The target, a PqqD family protein from Hyphomicrobiales: MSENEVNLSCCLELASKVTLKAMGESEGGVLLKLDSGEMYTVNDTTVAFLETLDGKTTLSDAVGRLHGIFDVDREILESDLTSIAGELLDQKLIRIA

The starting binder, a nanobody (VHH) of 126 residues: QVQLQESGGGLVQAGGSLTLSCAVSGLSLFLANVGWFRQAPGKEREFVAAILWDGGSTYYTDSVKGRFTISRDNAKNTVFLQMNSLKPEDTAVYYCAASLLNTPDGVYDDRSYAYWGQGTQVTVSS

A model of the two together, with the target as the first chain:
Amino acid sequence: MSENEVNLSCCLELASKVTLKAMGESEGGVLLKLDSGEMYTVNDTTVAFLETLDGKTTLSDAVGRLHGIFDVDREILESDLTSIAGELLDQKLIRIA
Amino acid sequence: QVQLQESGGGLVQAGGSLTLSCAVSGLSLFLANVGWFRQAPGKEREFVAAILWDGGSTYYTDSVKGRFTISRDNAKNTVFLQMNSLKPEDTAVYYCAASLLNTPDGVYDDRSYAYWGQGTQVTVSS
Repeated sequence: MSENEVNLSCCLELASKVTLKAMGESEGGVLLKLDSGEMYTVNDTTVAFLETLDGKTTLSDAVGRLHGIFDVDREILESDLTSIAGELLDQKLIRIA
Repeated sequence: QVQLQESGGGLVQAGGSLTLSCAVSGLSLFLANVGWFRQAPGKEREFVAAILWDGGSTYYTDSVKGRFTISRDNAKNTVFLQMNSLKPEDTAVYYCAASLLNTPDGVYDDRSYAYWGQGTQVTVSS
């Protein structure tokens, strides 16, 4: 299955042995792959998105939650979060539950 | 679907100026790092400039500092590369690229960018 086939009904979660450390308001966060030590820096929007991922929340539900927080049109946010999820999947930072 | 479209290339005399544009669709610029890369014939693609999502931190390769300026207009979802004091050595195909993540490879590495435009030719004559 292609990592590029993420859709709004997907439930997502952090990949195994990946941790998120939020750095505080307006400071973004860091994803760390514990096995390799590789670090990925993410912005506030991506931190908020990642904090919704529990394997049970759909991408659609996550869009709704972030739309309540960020002043962005819903269609734009849907496209943006789908793109973020795709990149995170490609880097094996998240997985489809 | 994310698409990047470069424009503004062309033929210019040495010492002249050009402005390149990178129009982004399907992705909001406030979420993206955008970089410019260039490739001259027979050479590897090289980093030129980048502007980051964090409010516009900018980076430039040494050979263009003071001559090139990267900027963005989030309302138009467009990134610009203002190129002044152009030299024949600036002749290349210029590509814009975007990413939503800061990977371990950093802003200078083309492996850090997930989305790429098709390129626009810049030719600087003597």

Residues are numbered sequentially along each chain, not by an antibody scheme. Every structure here is computed, and the effect of each substitution is likewise predicted rather than measured.

The site has two parts: a strand running from target E38 to V42, and a helical surface that includes target T45, S79, D80, S83, I84, E87 and L88. The binder's CDR1 lies near target D80, W53 of its CDR2 rests at the end of the strand, and its CDR3 spans both parts. Each trial starts from the best design so far, the incumbent, and is judged against it.

Binder L27, in CDR1, only grazes target D80 and S83. Could L27A boost affinity for the target?

Prediction: No, it likely reduces binding. The variant has no reliably placed complex, so its contacts are unknown. Since the leucine does so little at the interface, it may instead support the shape of CDR1.

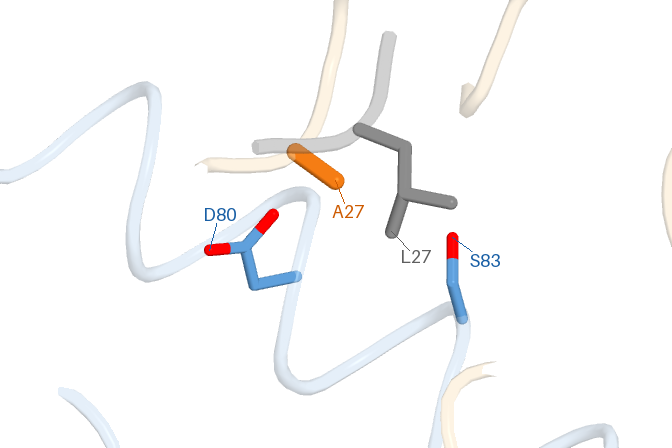
L27A beside target D80 and S83, with the old side chain in gray, the new one in orange and target residues in blue. Throughout, dashed lines are the polar contacts of just the one model drawn; the text follows the consensus of the predictions, so the two can differ.

Binder L101, in CDR3, lies against target E87 and L88, and its backbone hydrogen-bonds to E87. What would you expect from L101A?

Prediction: Expect much weaker binding. No dependable binding arrangement emerges. Alanine removes most of the hydrophobic side chain, probably leaving the space beside target L88 unfilled.

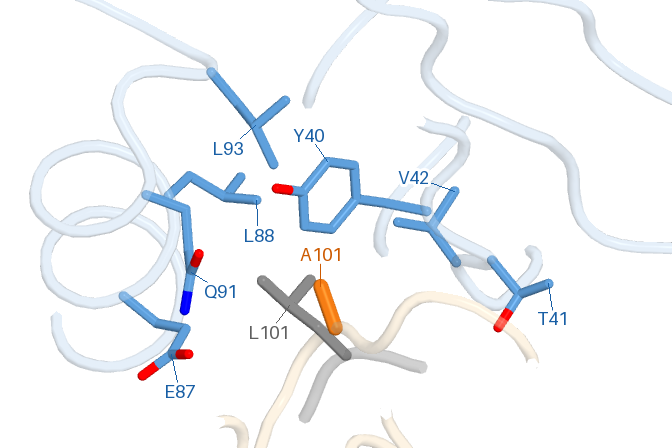
L101A with target Y40, T41, V42, E87, L88, Q91 and L93.

While binder L101 touches target E87 and L88, its neighbor N102 rests on target T41 and shares a backbone-to-backbone hydrogen bond with it. Is L101I+N102E likely to make the binder stickier?

Prediction: Yes, likely far stickier, and this becomes the incumbent. I101 keeps the leucine's contacts and adds target Y40 and V42, bridging helix and strand. E102 holds target T41 just as the asparagine did, as a backbone bond allows. The new contacts suggest that isoleucine's branching suits this hydrophobic patch, but the substitutions come together, so neither can take the credit alone.

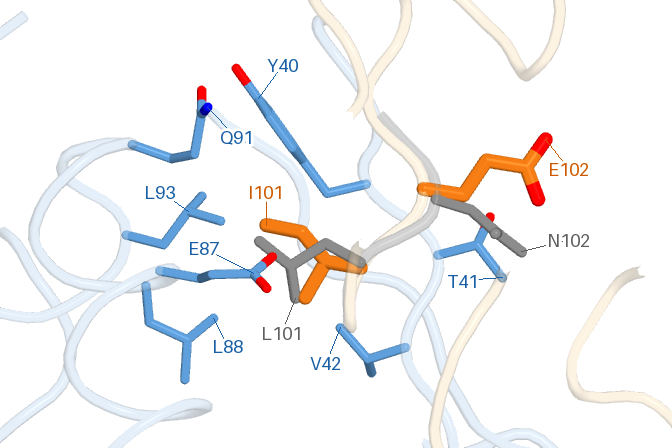
L101I+N102E with target Y40, T41, V42, E87, L88, Q91 and L93.

Binder A114, late in CDR3, sits against target E87. With A114N, is binding tightened or loosened?

Prediction: Greatly loosened, by the look of it. The binder can no longer be placed with confidence. A larger, polar amide may not fit where a methyl group does.

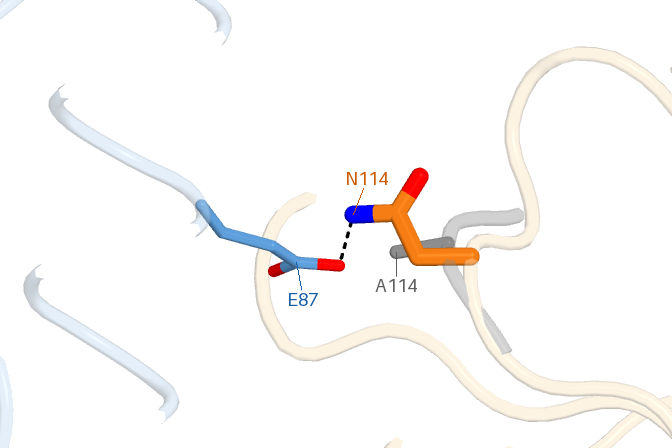
A114N beside target E87.

Binder T103, in CDR3, leans on target Y40. Could T103R strengthen binding?

Prediction: Yes, it likely boosts binding a great deal, and R103 joins the incumbent. The arginine still touches target Y40, reaches Q91 and forms a salt bridge with E87. Its length probably lets it span more of the site, and its positive charge may suit the acidic surroundings.

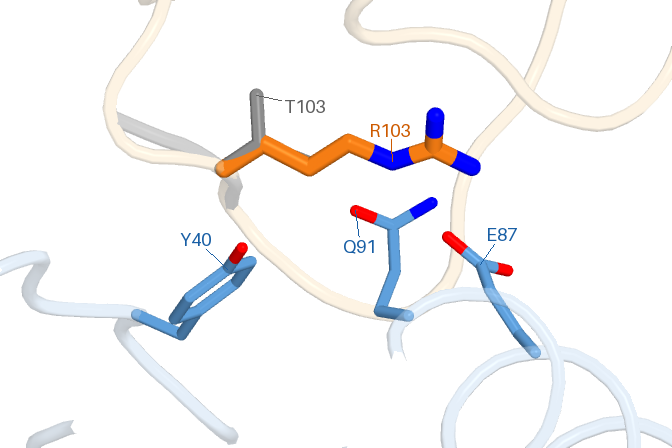
T103R with target Y40, E87 and Q91.

Binder D54, in CDR2, has no consistent contact with the target. What would you expect if D54N were applied?

Prediction: Expect weaker binding, probably. N54 makes no lasting contact either, but the adjacent W53 leaves target T41 and V42 for target E27, G28 and D44. The aspartate may help orient the tryptophan, which would let it matter without touching the target.

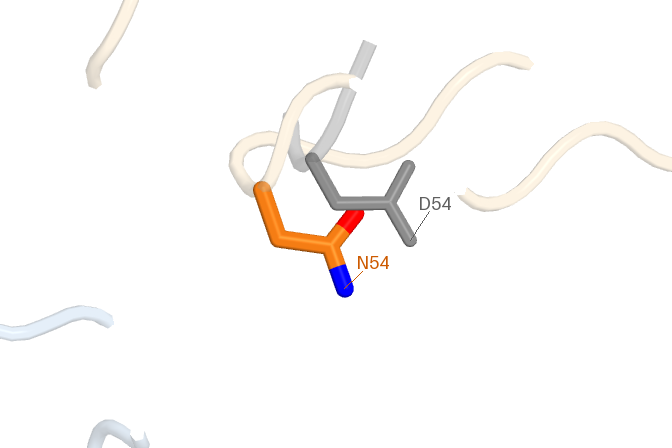
D54N, with no target residue near enough to draw.

Binder R111, in CDR3, also lacks a steady partner on the target. Is the charge reversal R111E likely to make the binder stickier?

Prediction: No, likely unchanged, so the incumbent keeps R111. The glutamate finds no partner either, and this position is presumably too far from the target for its charge to count.

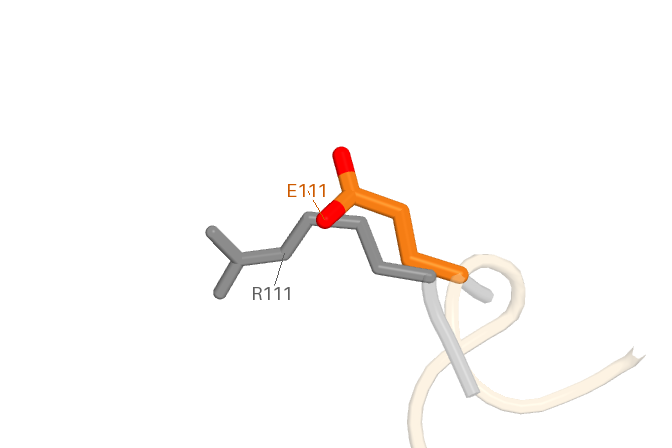
R111E, with no target residue within drawing range.

Binder S28, in CDR1, hydrogen-bonds to target D80 through both backbone and side chain. With S28F, is binding tightened or loosened?

Prediction: Much loosened, it seems. F28 merely brushes target D80, with both bonds gone. Binder L29 and F30 take over from L31 against target T45, and binder G26 loses its bond to target S79. A bulky ring cannot replace a hydroxyl as a partner for a carboxylate, and it appears to rearrange the loop.

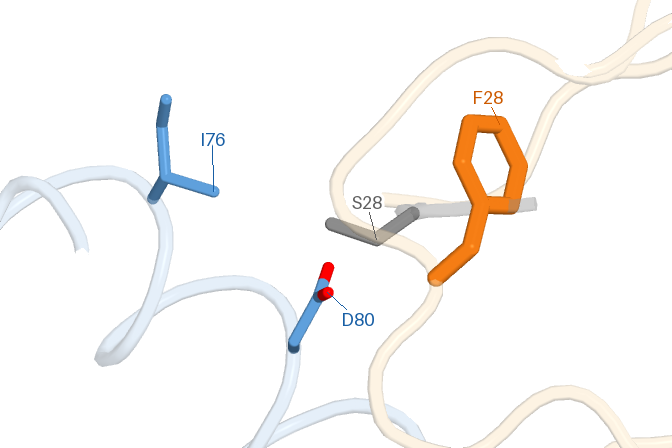
S28F beside target I76 and D80.

Binder S28 has its two bonds to target D80, while binder R103 touches target Y40 and Q91 and pairs with E87. Could S28E+R103N raise affinity?

Prediction: No, it likely reduces binding sharply. E28 keeps the backbone bond and touches target I76, but the side-chain bond is lost. N103 retains only target Y40. The binder shifts, and its G26 and L31 lose their bonds to target S79 and N43. Repulsion near target D80 and the shorter reach of N103 are both plausible causes, which this trial cannot separate.

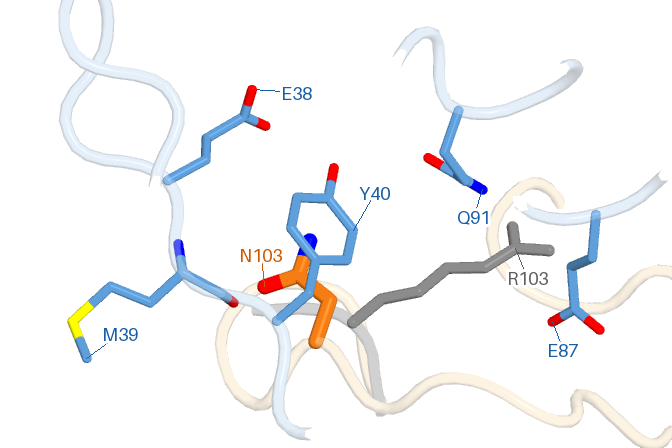
R103N with target E38, M39, Y40, E87 and Q91.

Binder L100, in CDR3, covers target S83 and I84, with a backbone hydrogen bond to target E87. What would you expect from L100R?

Prediction: Expect far weaker binding. R100 does form salt bridges with target D80 and E87 and a hydrogen bond to S83, while still touching I84. But the binder moves, its S28 loses both bonds to target D80, and its G26 lets go of target S79. The arginine seems to compete with CDR1 for the same aspartate, so attractive new contacts can cost more than they bring.

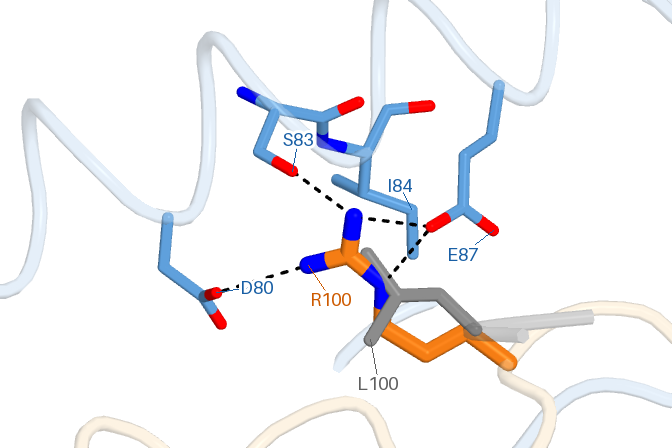
L100R with target D80, S83, I84 and E87.

Binder S99, in CDR3, hydrogen-bonds to target E87. Is S99V likely to make the binder stickier?

Prediction: Yes, likely stickier, and V99 is carried forward. The valine only skims target E87, while binder L100 now settles against that residue. Binder I101 loses a contact with target Q91, and R103 loses its salt bridge, which is apparently dispensable. These contacts do not readily explain the gain; a compact nonpolar side chain may seat the loop better.

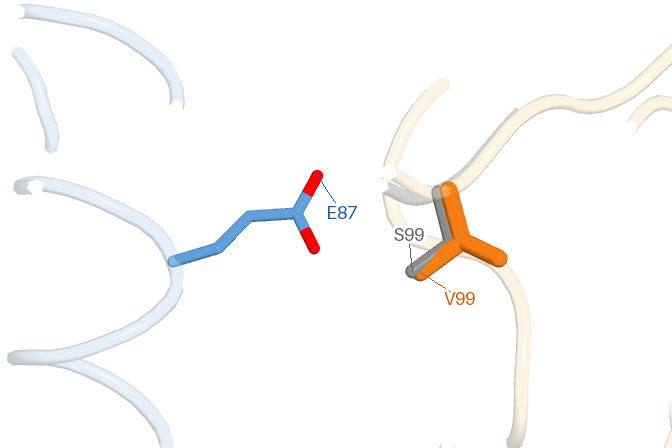
S99V beside target E87.

Binder V99 now has just that glancing contact with target E87. With V99Y, is binding tightened or loosened?

Prediction: Loosened a great deal, by the look of it. There is no trustworthy complex to inspect, but an aromatic ring may be too bulky for the start of CDR3.

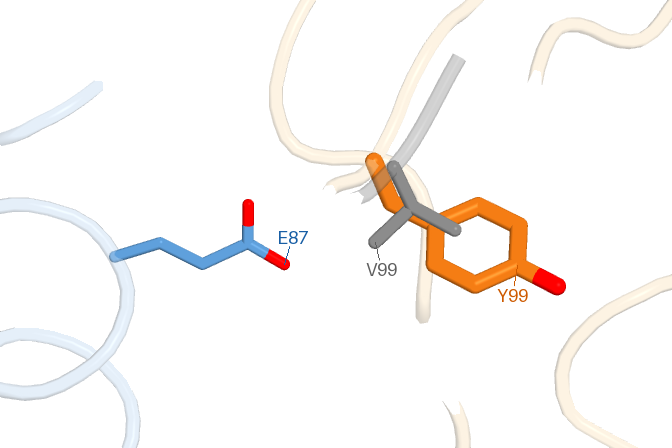
V99Y beside target E87.

Take the same binder valine, at the fringe of target E87. Could V99K improve binding?

Prediction: No, it likely reduces binding. K99 hardly touches target E87 and forms no salt bridge. Binder I101 gains target L93, but binder E102, R103 and P104 lose their packing against target T41, Q91 and E38, respectively. The long side chain seems to be accommodated at the expense of the rest of the loop.

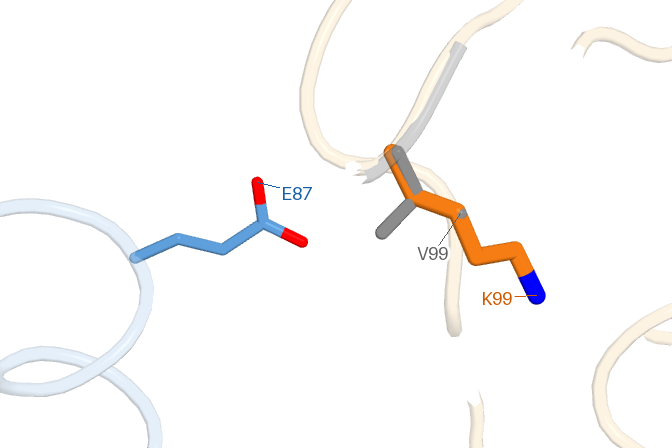
V99K beside target E87.

Binder W53 rests on target T41, V42 and N43, and binder R103 on target Y40 and Q91. What would you expect from W53F+R103N?

Prediction: Expect much weaker binding, probably. F53 touches the same three residues with a smaller ring, while N103 no longer reaches target Q91. Both trials containing R103N fare badly, which casts suspicion on it, but neither isolates it, and the reduced aromatic surface could also matter.

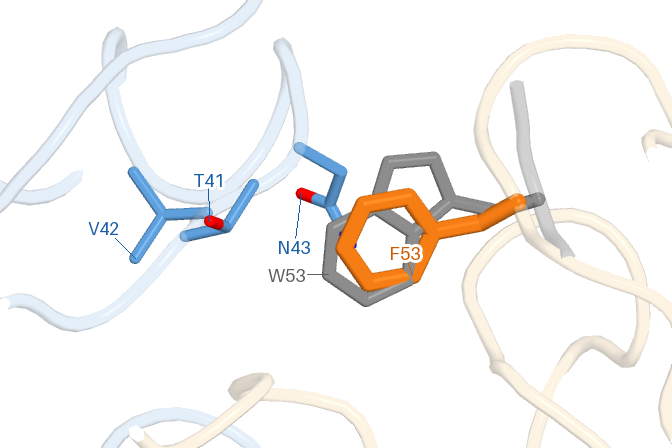
W53F with target T41, V42 and N43.

Return to binder V99, which scarcely meets target E87. Is V99I, adding a single carbon, likely to make the binder stickier?

Prediction: No, likely far less sticky. No reliable placement is found, so contacts offer no explanation. Perhaps space is tight here: flexible lysine can bend away at some cost, whereas branched isoleucine and bulky tyrosine cannot.

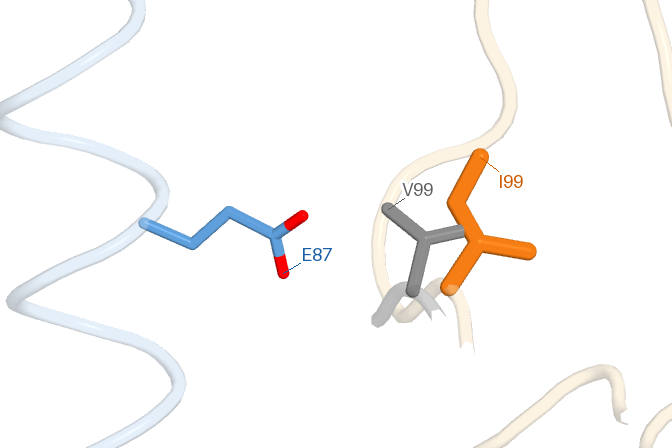
V99I beside target E87.

Binder S28 still holds target D80 by backbone and hydroxyl. With S28V, is binding tightened or loosened?

Prediction: Greatly loosened, it appears. V28 keeps the backbone bond and touches target I76, but has no hydroxyl to offer. Binder L29 and F30 pick up new contacts, while G26 and L31 again lose their bonds to target S79 and N43. Aromatic, acidic and small nonpolar replacements all accompany these losses, suggesting that serine's side-chain bond keeps CDR1 in register.

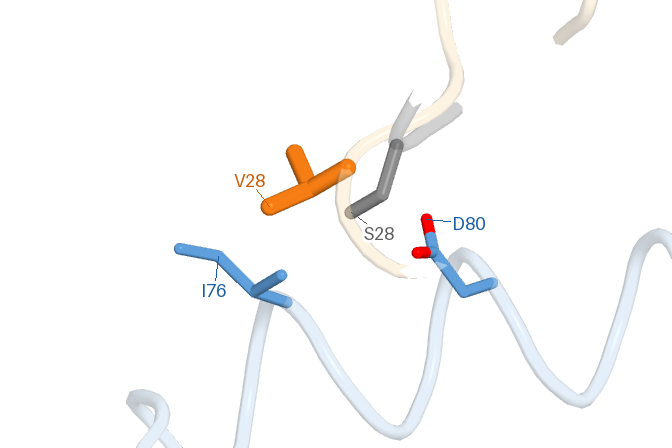
S28V beside target I76 and D80.

Binder L27 remains in light contact with target D80 and S83. Could L27M boost affinity?

Prediction: No, binding likely stays level, and the incumbent stands. M27 just grazes target D80. Binder P104 gains a contact with target M39, and binder Y115 a hydrogen bond to target E87, without evident benefit. Since methionine is tolerated and alanine is worse, this position probably needs hydrophobic bulk more than an exact shape.

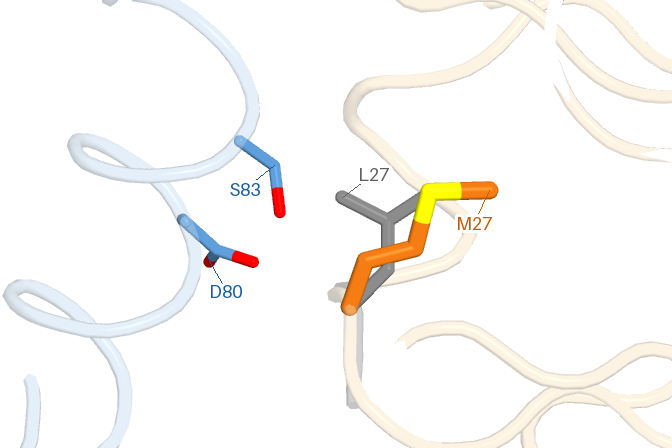
L27M beside target D80 and S83.

The best design overall carries S99V+L101I+N102E+T103R. Its interface is modelled with confidence, and it is predicted to bind far better than the starting nanobody.

Its sequence: QVQLQESGGGLVQAGGSLTLSCAVSGLSLFLANVGWFRQAPGKEREFVAAILWDGGSTYYTDSVKGRFTISRDNAKNTVFLQMNSLKPEDTAVYYCAAVLIERPDGVYDDRSYAYWGQGTQVTVSS

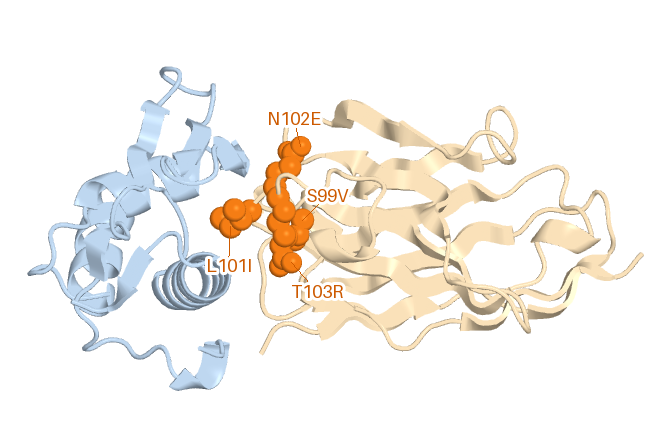
The final complex, with the target in pale blue, the binder in pale orange and the side chains that differ from the start as orange spheres.

What, then, does this target want from a binder? The predictions favor a CDR3 that joins its strand to its helical surface. That means leucine at binder position 100 over target S83 and I84, and isoleucine at 101 among target Y40, V42 and L88, with both backbones bonded to target E87. Binder position 102 pairs its backbone with target T41, though the value of glutamate itself is unresolved. A long arginine at 103 reaches target Y40 and Q91, and binder P104 covers target E38 and Y40. Beside target E87, compact side chains are favored: valine at 99 and alanine at 114.

Outside CDR3, the predictions favor serine at binder position 28, doubly bonded to target D80, with a sizeable hydrophobic residue at 27 and with G26 and L31 holding their backbone bonds. They also favor leaving binder W53 on target T41 to N43, with D54 next to it in the loop. They argue against trimming binder positions 27 or 101 to alanine, enlarging 28 or 114, going beyond valine at 99, and placing a positive charge at 99 or 100 merely because the target is acidic nearby.